# Side-chain replacements in a minibinder against prolactin-inducible protein

An exposed β-strand poses a mixed chemical problem: a partner must satisfy its backbone hydrogen bonds while accommodating both nonpolar and charged side chains. This site on marsupial (Metatheria) prolactin-inducible protein offered such a strand, with isoleucine and methionine along it and a pair of arginines at one end.

Target sequence: MYHLQTLSSSIAIIFLGLSLQLLTTSEATDIQKVLEVNVIPMRPAKPGEKIELACSVQSYLGNCALVKVYTLSNLPVDFPFGNFSYTYCVCPGEAKTFYWTIQSSRTVNVGCRAAFHLDDVCPEGQNSVPPQHKRRYGINMKILKIIN

The starting minibinder, of 86 residues: MIENIEIEIEPKPKGLEVNTVTLVAGESDEPEETVLEEAISILENLLGIPDPKVKKTEKLGKNRWRFVFESPEEDEEEIRKLLEAQ

Predicted complex (target, then binder):
Amino acid sequence: MYHLQTLSSSIAIIFLGLSLQLLTTSEATDIQKVLEVNVIPMRPAKPGEKIELACSVQSYLGNCALVKVYTLSNLPVDFPFGNFSYTYCVCPGEAKTFYWTIQSSRTVNVGCRAAFHLDDVCPEGQNSVPPQHKRRYGINMKILKIIN
Amino acid sequence: MIENIEIEIEPKPKGLEVNTVTLVAGESDEPEETVLEEAISILENLLGIPDPKVKKTEKLGKNRWRFVFESPEEDEEEIRKLLEAQ
């Protein structure tokens, strides 16, 4: 008799505490993240040393969407092999990494911007990005530290 | 200088107007007001987002901050498209 009553009370207390923790953690965000950009951390470099810039892009839309990816930096950097942009069809559950070679004489924040392409769909013709996504994009920048 | 900068931008309709909501997260060991000034400078000078108004400030960790900004959308064509899509 006593064991059954004790177990029921303990389970109820644990369950209630877990519910309160979940509620408090879910209220912190005003924007649903749609595009996530992650720059791979770069090692410190010497002035003018070639370094790989790598940006990983992931979409949280429920369908495939055409994405444009560009570099971004707070100060100019050099691209010895070109500062090209990419257009890529990003589907749910996929992450794609894009690469450039960069060099700088000074410490900079550098990374990528990813944005939906509003006028075109993925090659399979399955997806269109609604017009309200024109201003929805993600940005990430990391420090390229220059050491002498 | 603020590091590991993450930005999310979403225009949101509000009645007959549109506000652009911007989240900025980043790492710094500077005081909050210095970090906030850097975040505003990034939005205005790097991204061209006019007059961002901070609406929320969160400390996510020892040296990590998140700010929520609102700016009025001034592009009439974008406002029209967003309101018509509702």

All structures and binding effects described here were computed, not measured. In the starting model, the binder's first strand paired with the target strand, and its first helix lay against target Leu72 and its neighbors. Each design was made from the running best, and every replacement was in the binder.

## 1. Ile2, Asn4, Ile5 and Leu46

This design had leucine in place of Ile2, glutamate in place of Asn4, methionine in place of Ile5 and glutamine in place of Leu46. The first three had hydrogen-bonded to target Asn109 and the Asn140–Lys142 stretch, while helical Leu46 covered target Leu72 and Met141.

It ranked far worse than the start. No reliable pose emerged, perhaps partly because glutamine suited that nonpolar patch poorly.

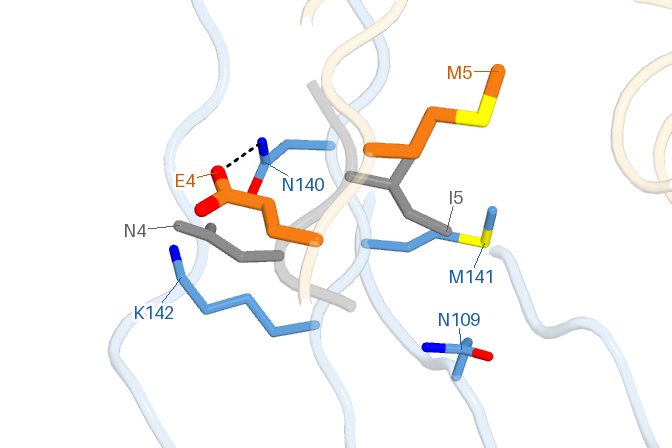
Methionine in place of Ile5 and glutamate in place of Asn4 near target Asn140–Lys142, with old side chains gray, new ones orange and target residues blue. Only one of the repeated predictions is pictured each time, with dashes for its possible hydrogen bonds; only those that persist from model to model count as bonds in the text.

## 2. Glu3 and Pro11

The first strand received threonine in place of Glu3 and glutamine in place of Pro11, which had touched target Ile143 and Arg135, respectively.

Binding was predicted to be much weaker. The binder could not be placed with confidence, leaving the cause unresolved.

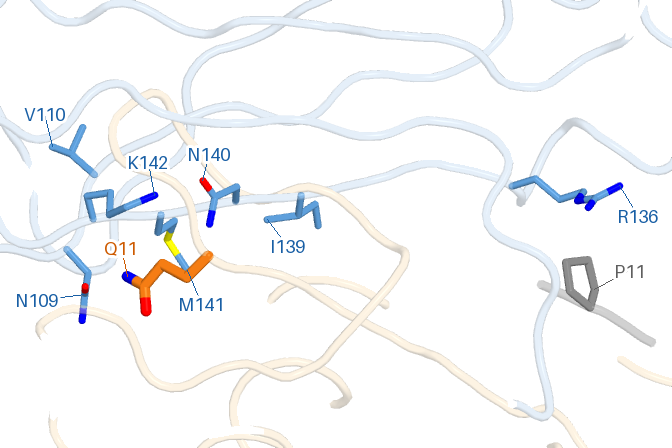
Glutamine in place of Pro11, overlaid on the earlier pose, with target Arg136 and Ile139.

## 3. Glu8 and Leu23

Glutamine in place of Glu8 accompanied isoleucine in place of Leu23. These strand residues had rested against target Lys33 and Ile31, respectively.

The pair was computed to be strongly unfavorable. There was no dependable pose to distinguish the effect of lost charge from that of altered branching.

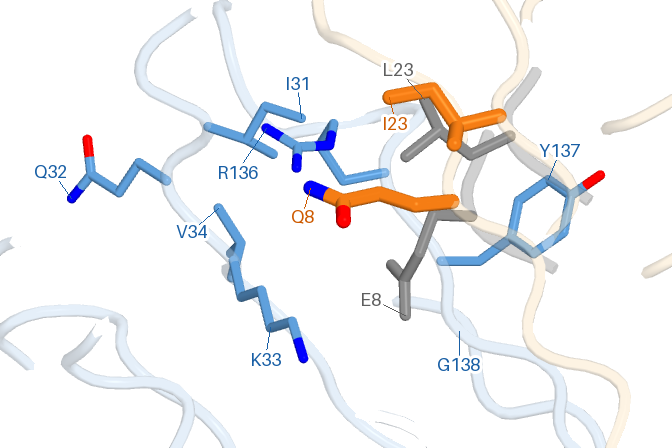
Glutamine in place of Glu8 and isoleucine in place of Leu23, with target Ile31, Lys33 and Arg136.

## 4. Ile5 and Ile7

Valine stood in place of Ile5 and leucine in place of Ile7. The isoleucines had made backbone hydrogen bonds and packing contacts with target Met141 and Ile139, respectively.

The design ranked far worse and had no settled pose. Both positions remained nonpolar, suggesting that side-chain shape mattered at one or both.

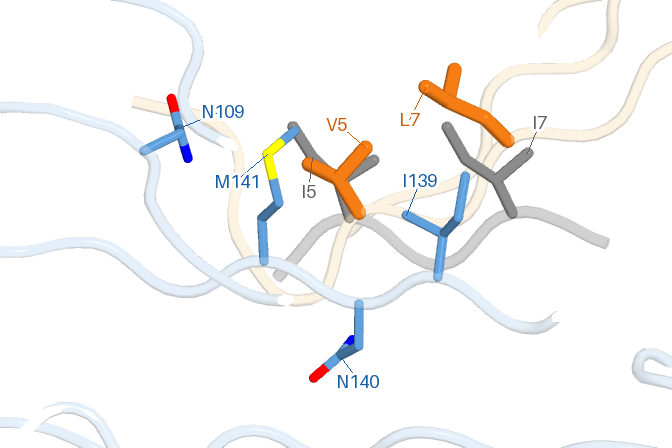
Valine in place of Ile5 and leucine in place of Ile7, with target Ile139–Met141.

## 5. Glu6 and Gly26

This design carried tyrosine in place of Glu6 and alanine in place of Gly26. Glu6 had only grazed target Ile139 and Asn140, and Gly26, on the second strand, had no persistent contact.

It was predicted to bind much more tightly and became the running best, with both replacements carried forward. Tyr6 lay against target Asn140, while Ala26 stayed out of contact. The pose shifted: binder Met1 reached target Thr107 and Val108, and binder Glu3 paired with the backbone of target Ile143, although binder Asn4 lost its hydrogen bond to target Lys142. Tyrosine's broad ring may have improved packing, or alanine may have steadied the sheet.

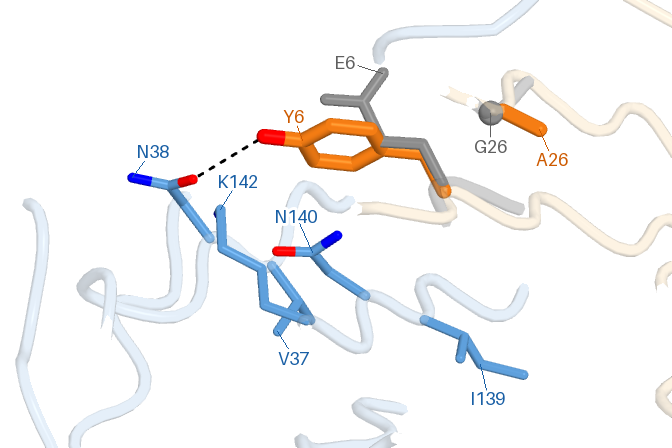
Tyrosine in place of Glu6 and alanine in place of Gly26, with target Asn38, Ile139 and Asn140.

## 6. Met1, Ile2, Glu8 and Leu47

The replacements were tryptophan in place of Met1, leucine in place of Ile2, and arginine in place of both Glu8 and Leu47. The first two had contacted target Asn109, Glu8 now formed a salt bridge with target Arg136, and Leu47 covered target Leu72 and Ile139.

The set was predicted to impair binding severely and gave no credible pose. Arginine plausibly fitted neither beside another arginine nor against nonpolar side chains.

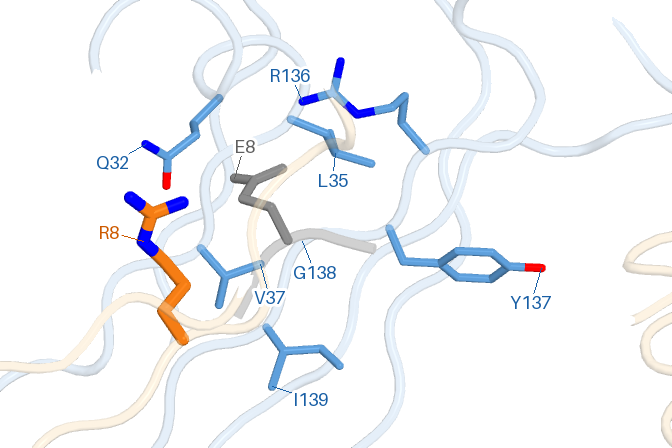
Arginine in place of Glu8, overlaid on the earlier pose, with target Gln32 and Arg136.

## 7. Ile9 and Pro13

Methionine was put in place of Ile9, a backbone partner of target Tyr137, and lysine in place of Pro13, which had touched target Arg135.

The modelled interface deteriorated sharply. In a shifted pose, Met9 only brushed target Arg135–Tyr137 and Lys13 had no lasting contact. Losing a β-branched residue or a rigid proline may have loosened this end of the strand.

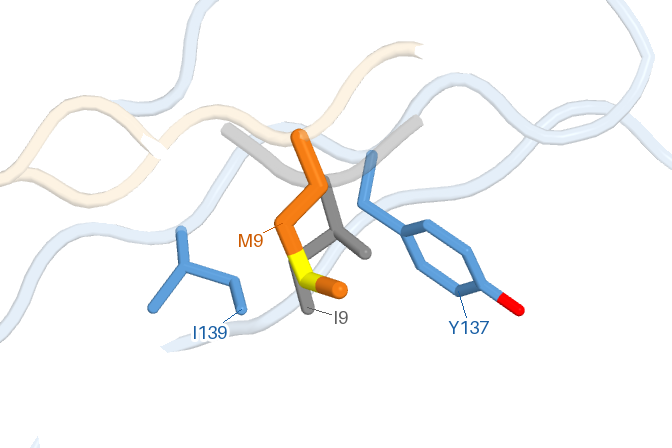
Methionine in place of Ile9, with target Tyr137 and Ile139.

## 8. Lys12, Thr20, Ser41 and Glu76

This design combined glutamine in place of Lys12, valine in place of Thr20, threonine in place of Ser41 and proline in place of Glu76. Only Glu76 had made substantial contact, including a salt bridge with target Arg135.

It ranked far worse, and its placement was uncertain. Proline, lacking a backbone amide hydrogen, may have disturbed the second helix.

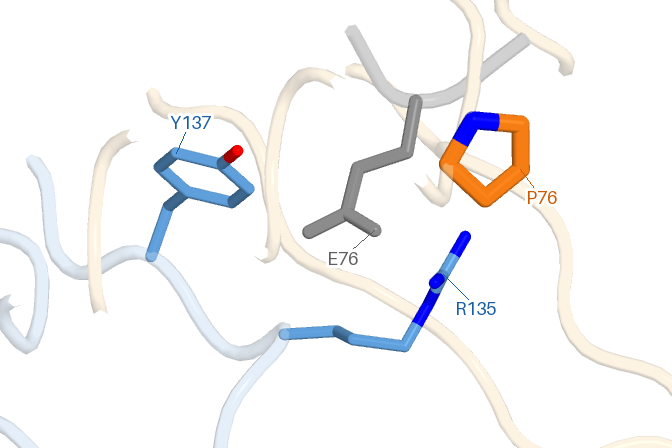
Proline in place of Glu76, overlaid on the earlier pose, with target Arg135 and Tyr137.

## 9. Glu8 and Arg80

Leucine went in place of Glu8, the salt-bridge partner of target Arg136, and threonine in place of Arg80, which had reached target Leu118 and Tyr137 from the second helix.

Predicted binding was essentially unchanged, and neither replacement was kept. Leu8 leaned on target Ile31, Thr80 retained a hydrogen bond to target Tyr137, and binder Gln86 met target Arg113. New packing may have offset the lost salt bridge.

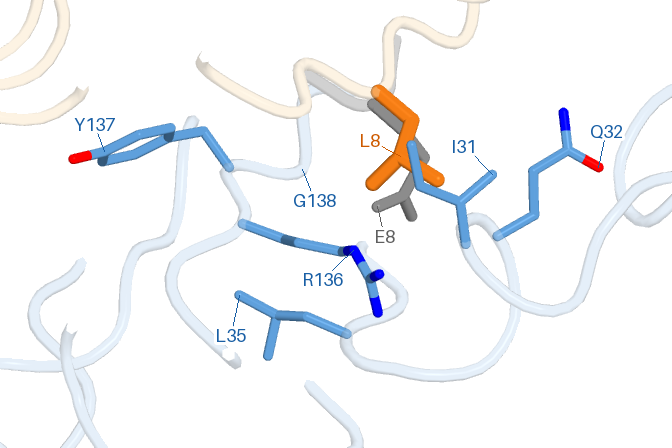
Leucine in place of Glu8, with target Ile31 and Arg136.

## 10. Ile5, Glu10, Ile42 and Glu58

The binder received leucine in place of Ile5, glutamine in place of Ile42, and lysine in place of both Glu10 and Glu58. Both isoleucines had touched target Met141, Glu10 lay against target Arg136, and Glu58 skimmed target Thr25.

The combination was computed to be highly unfavorable. The pose moved, with Leu5 now pairing with target Ser73 and the other new residues out of steady contact. Disturbed packing around target Met141 may have let the strand slip.

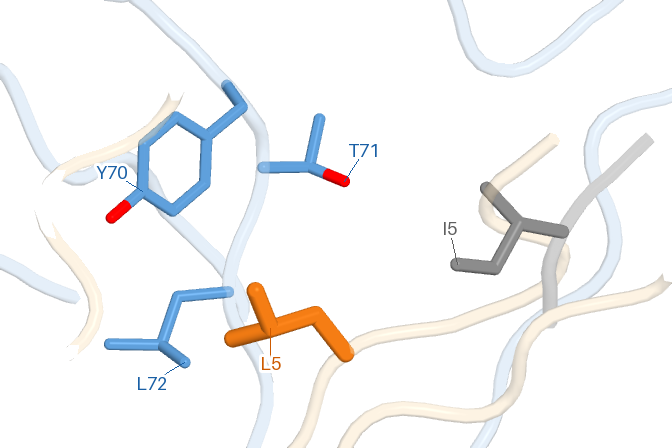
Leucine in place of Ile5, with the old binder overlaid on the new pose beside target Tyr70–Leu72.

## 11. Ile2 and Gln86

At the chain ends, valine stood in place of Ile2 and methionine in place of Gln86. Ile2 had made a backbone hydrogen bond to target Asn109, and Gln86 had scarcely reached target Asn83.

The design was predicted to bind far more weakly. The pose shifted, yet Val2 kept the hydrogen bond and Met86 met target Tyr70, so these contacts did not explain the loss.

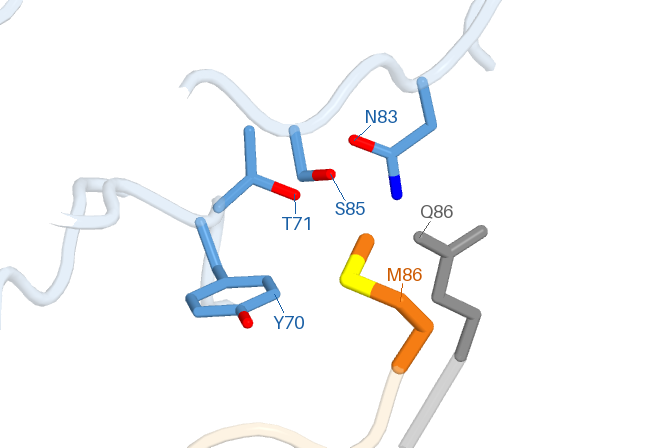
Methionine in place of Gln86, with target Tyr70 and Asn83.

## 12. Tyr6, Glu8, Pro11 and Glu84

This design had isoleucine in place of Tyr6, arginine in place of Glu8, tyrosine in place of Pro11 and aspartate in place of Glu84. Their target partners had included Asn140, Arg136, Arg135 and Tyr70, respectively.

It ranked far worse and adopted a different pose, with Arg8 against target Leu75 and Pro76 and the other three largely disengaged. Repulsion from target Arg136 may have contributed.

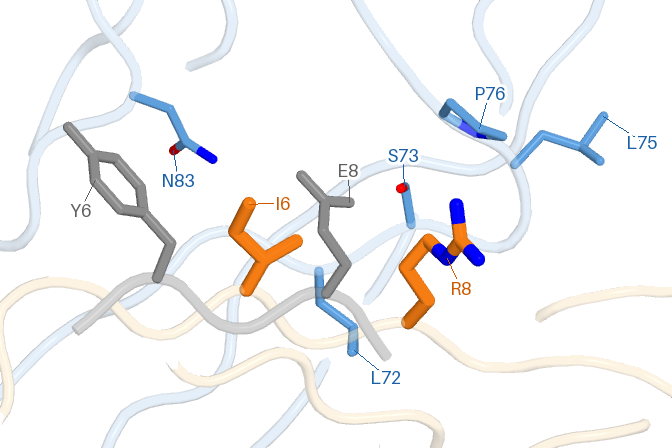
Arginine in place of Glu8 and isoleucine in place of Tyr6, with the old binder overlaid on the new pose near target Leu75, Pro76 and Asn83.

## 13. Ile5 and Glu58

Tryptophan in place of Ile5 came with alanine in place of Glu58. Ile5 had sat against target Met141, whereas Glu58 hardly touched target Thr25.

The pair was predicted to impair binding greatly. No trustworthy pose was found, possibly because the indole was too bulky for the paired strands.

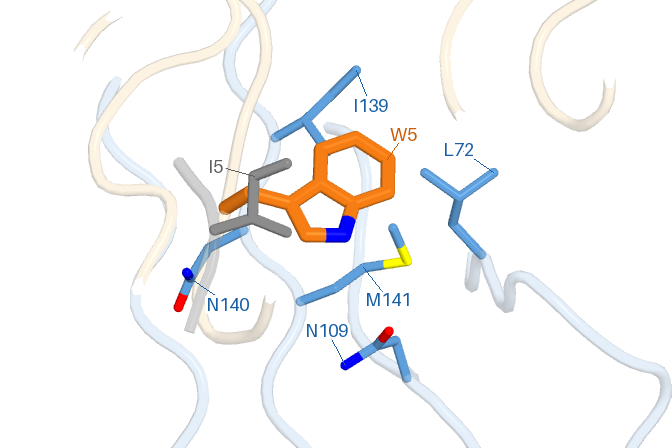
Tryptophan in place of Ile5, overlaid on the earlier pose, with target Leu72, Ile139 and Met141.

## 14. Tyr6, Glu8, Leu23 and Leu83

Phenylalanine went in place of both Tyr6 and Leu23, arginine in place of Glu8 and glutamine in place of Leu83. In that order, the old residues had contacted target Asn140, Ile31, Arg136, and both Arg113 and Tyr137.

The modelled interface deteriorated greatly. Phe6 stayed on target Asn140 in a shifted pose, but the other three made only glancing contacts. Charge reversal and lost leucine packing were both plausible causes.

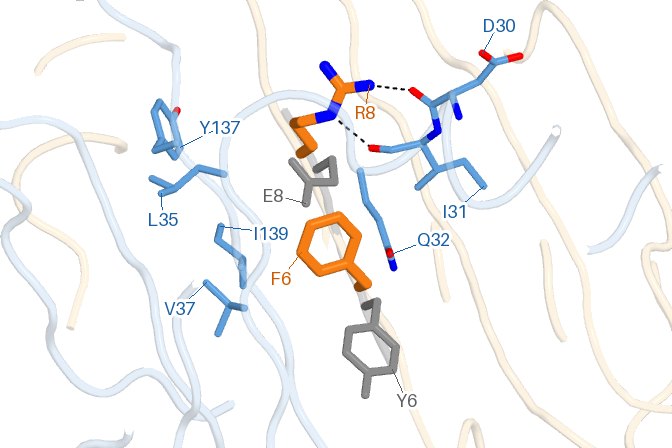
Phenylalanine in place of Tyr6 and arginine in place of Glu8, with target Ile31, Gln32 and Tyr137.

## 15. Ile5 and Glu76

Valine in place of Ile5 was joined by methionine in place of Glu76. The original residues had engaged target Met141 and Arg135, respectively.

Much weaker binding was predicted, without a well-defined pose. As in design 4, valine may have been too short to pack well, although it was never tested alone.

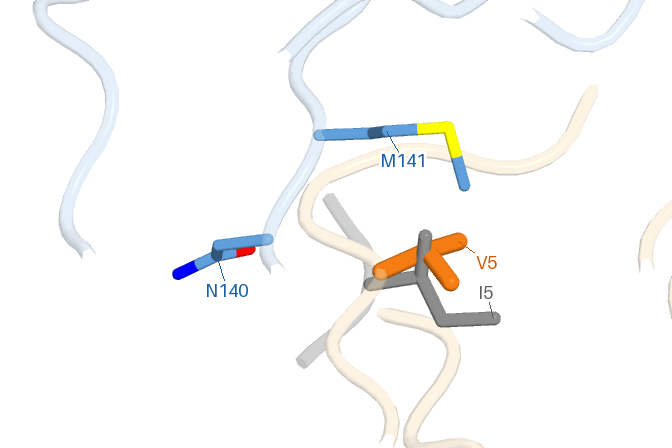
Valine in place of Ile5, with target Asn140 and Met141.

## 16. Met1, Ile5, Leu46 and Arg66

The replacements were phenylalanine in place of Met1, glutamate in place of Ile5, glycine in place of Leu46 and asparagine in place of Arg66. Met1 had covered target Thr107–Asn109 and Ile143, Ile5 and Leu46 shared target Met141, and Arg66 touched target Thr29.

The design ranked far worse and could not be reliably positioned. Glutamate and glycine probably removed nonpolar cover from target Met141.

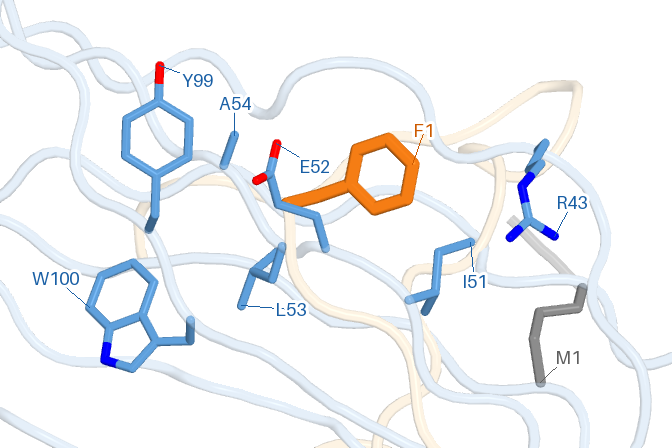
Phenylalanine in place of Met1, overlaid on the earlier pose, with target Ile51, Leu53 and Trp100.

## 17. Glu3, Glu8, Pro11 and Glu73

This design had glutamine in place of Glu3, aspartate in place of both Glu8 and Pro11, and lysine in place of Glu73. Glu3 and Glu8 had formed salt bridges with target Lys145 and Arg136, Pro11 rested on target Arg135 and Tyr137, and Glu73 had no steady partner.

It ranked better and became the running best, with all four replacements kept. Asp11 formed a backbone hydrogen bond with target Arg135, Asp8 preserved the salt bridge, Gln3 still paired with target Ile143, and Lys73 remained free. The bridges to target Lys145 and from binder Glu76 to target Arg135 disappeared. A backbone amide hydrogen, which proline lacks, may have extended the strand pairing, though no replacement was isolated.

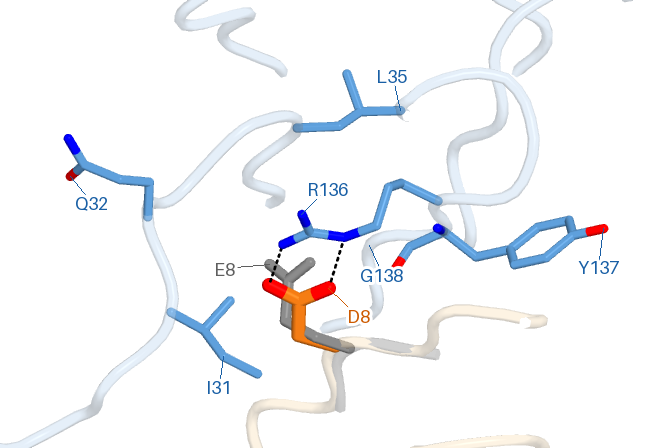
Aspartate in place of Glu8, with target Ile31 and Arg136.

## 18. Lys62 and Pro72

Glutamate was put in place of Lys62, in a loop, and isoleucine in place of Pro72, on the fourth strand. Neither old residue had consistently touched the target.

The pair was computed to be favorable and was kept. Neither new residue made steady contact, so the interface offered no explanation, although isoleucine may have suited the strand better than proline.

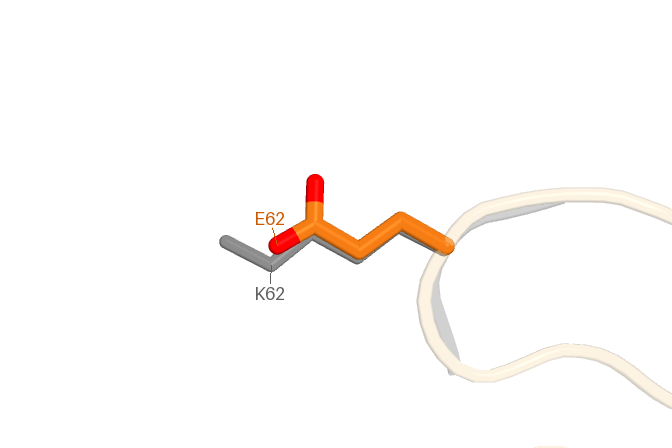
Glutamate in place of Lys62, with the old binder overlaid on the new pose and no target residue close enough to draw.

## The resulting binder and the site's preferences

Design 18 was the best overall, ranking far better than the start, with a confidently predicted interface. It combined the replacements from designs 5, 17 and 18.

Final sequence: MIQNIYIDIEDKPKGLEVNTVTLVAAESDEPEETVLEEAISILENLLGIPDPKVKKTEKLGENRWRFVFESIKEDEEEIRKLLEAQ

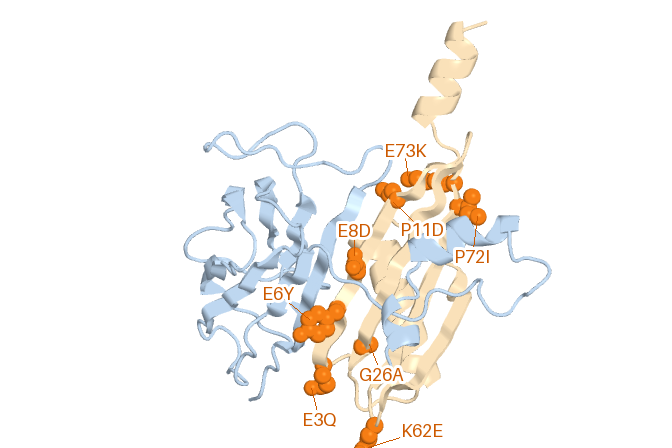
The final complex, with the target pale blue, the binder pale orange and side chains that differ from the start as orange spheres.

The predictions favored a binder strand whose positions 3, 5, 7, 9 and 11 paired with the backbone of target Ile143, Met141, Ile139, Tyr137 and Arg135. The best-ranked designs kept isoleucine at 5, 7 and 9, backed by nonpolar helix residues Ile42, Leu46 and Leu47 over target Leu72, Ile139 and Met141. On the flanks, binder Met1 covered target Thr107–Asn109, and binder Leu23 met target Ile31.

Favored combinations also included tyrosine at binder position 6, which in the final model touched target Asn140 and hydrogen-bonded to target Asn38, and aspartate at 11. Position 8 suited an acid facing target Arg136, although leucine was tolerated.

The predictions disfavored designs that replaced binder Ile5, put arginine at position 8, stripped nonpolar side chains from the first helix's contact face or introduced proline at position 76. Because replacements always came in groups, each single-position preference remained an inference.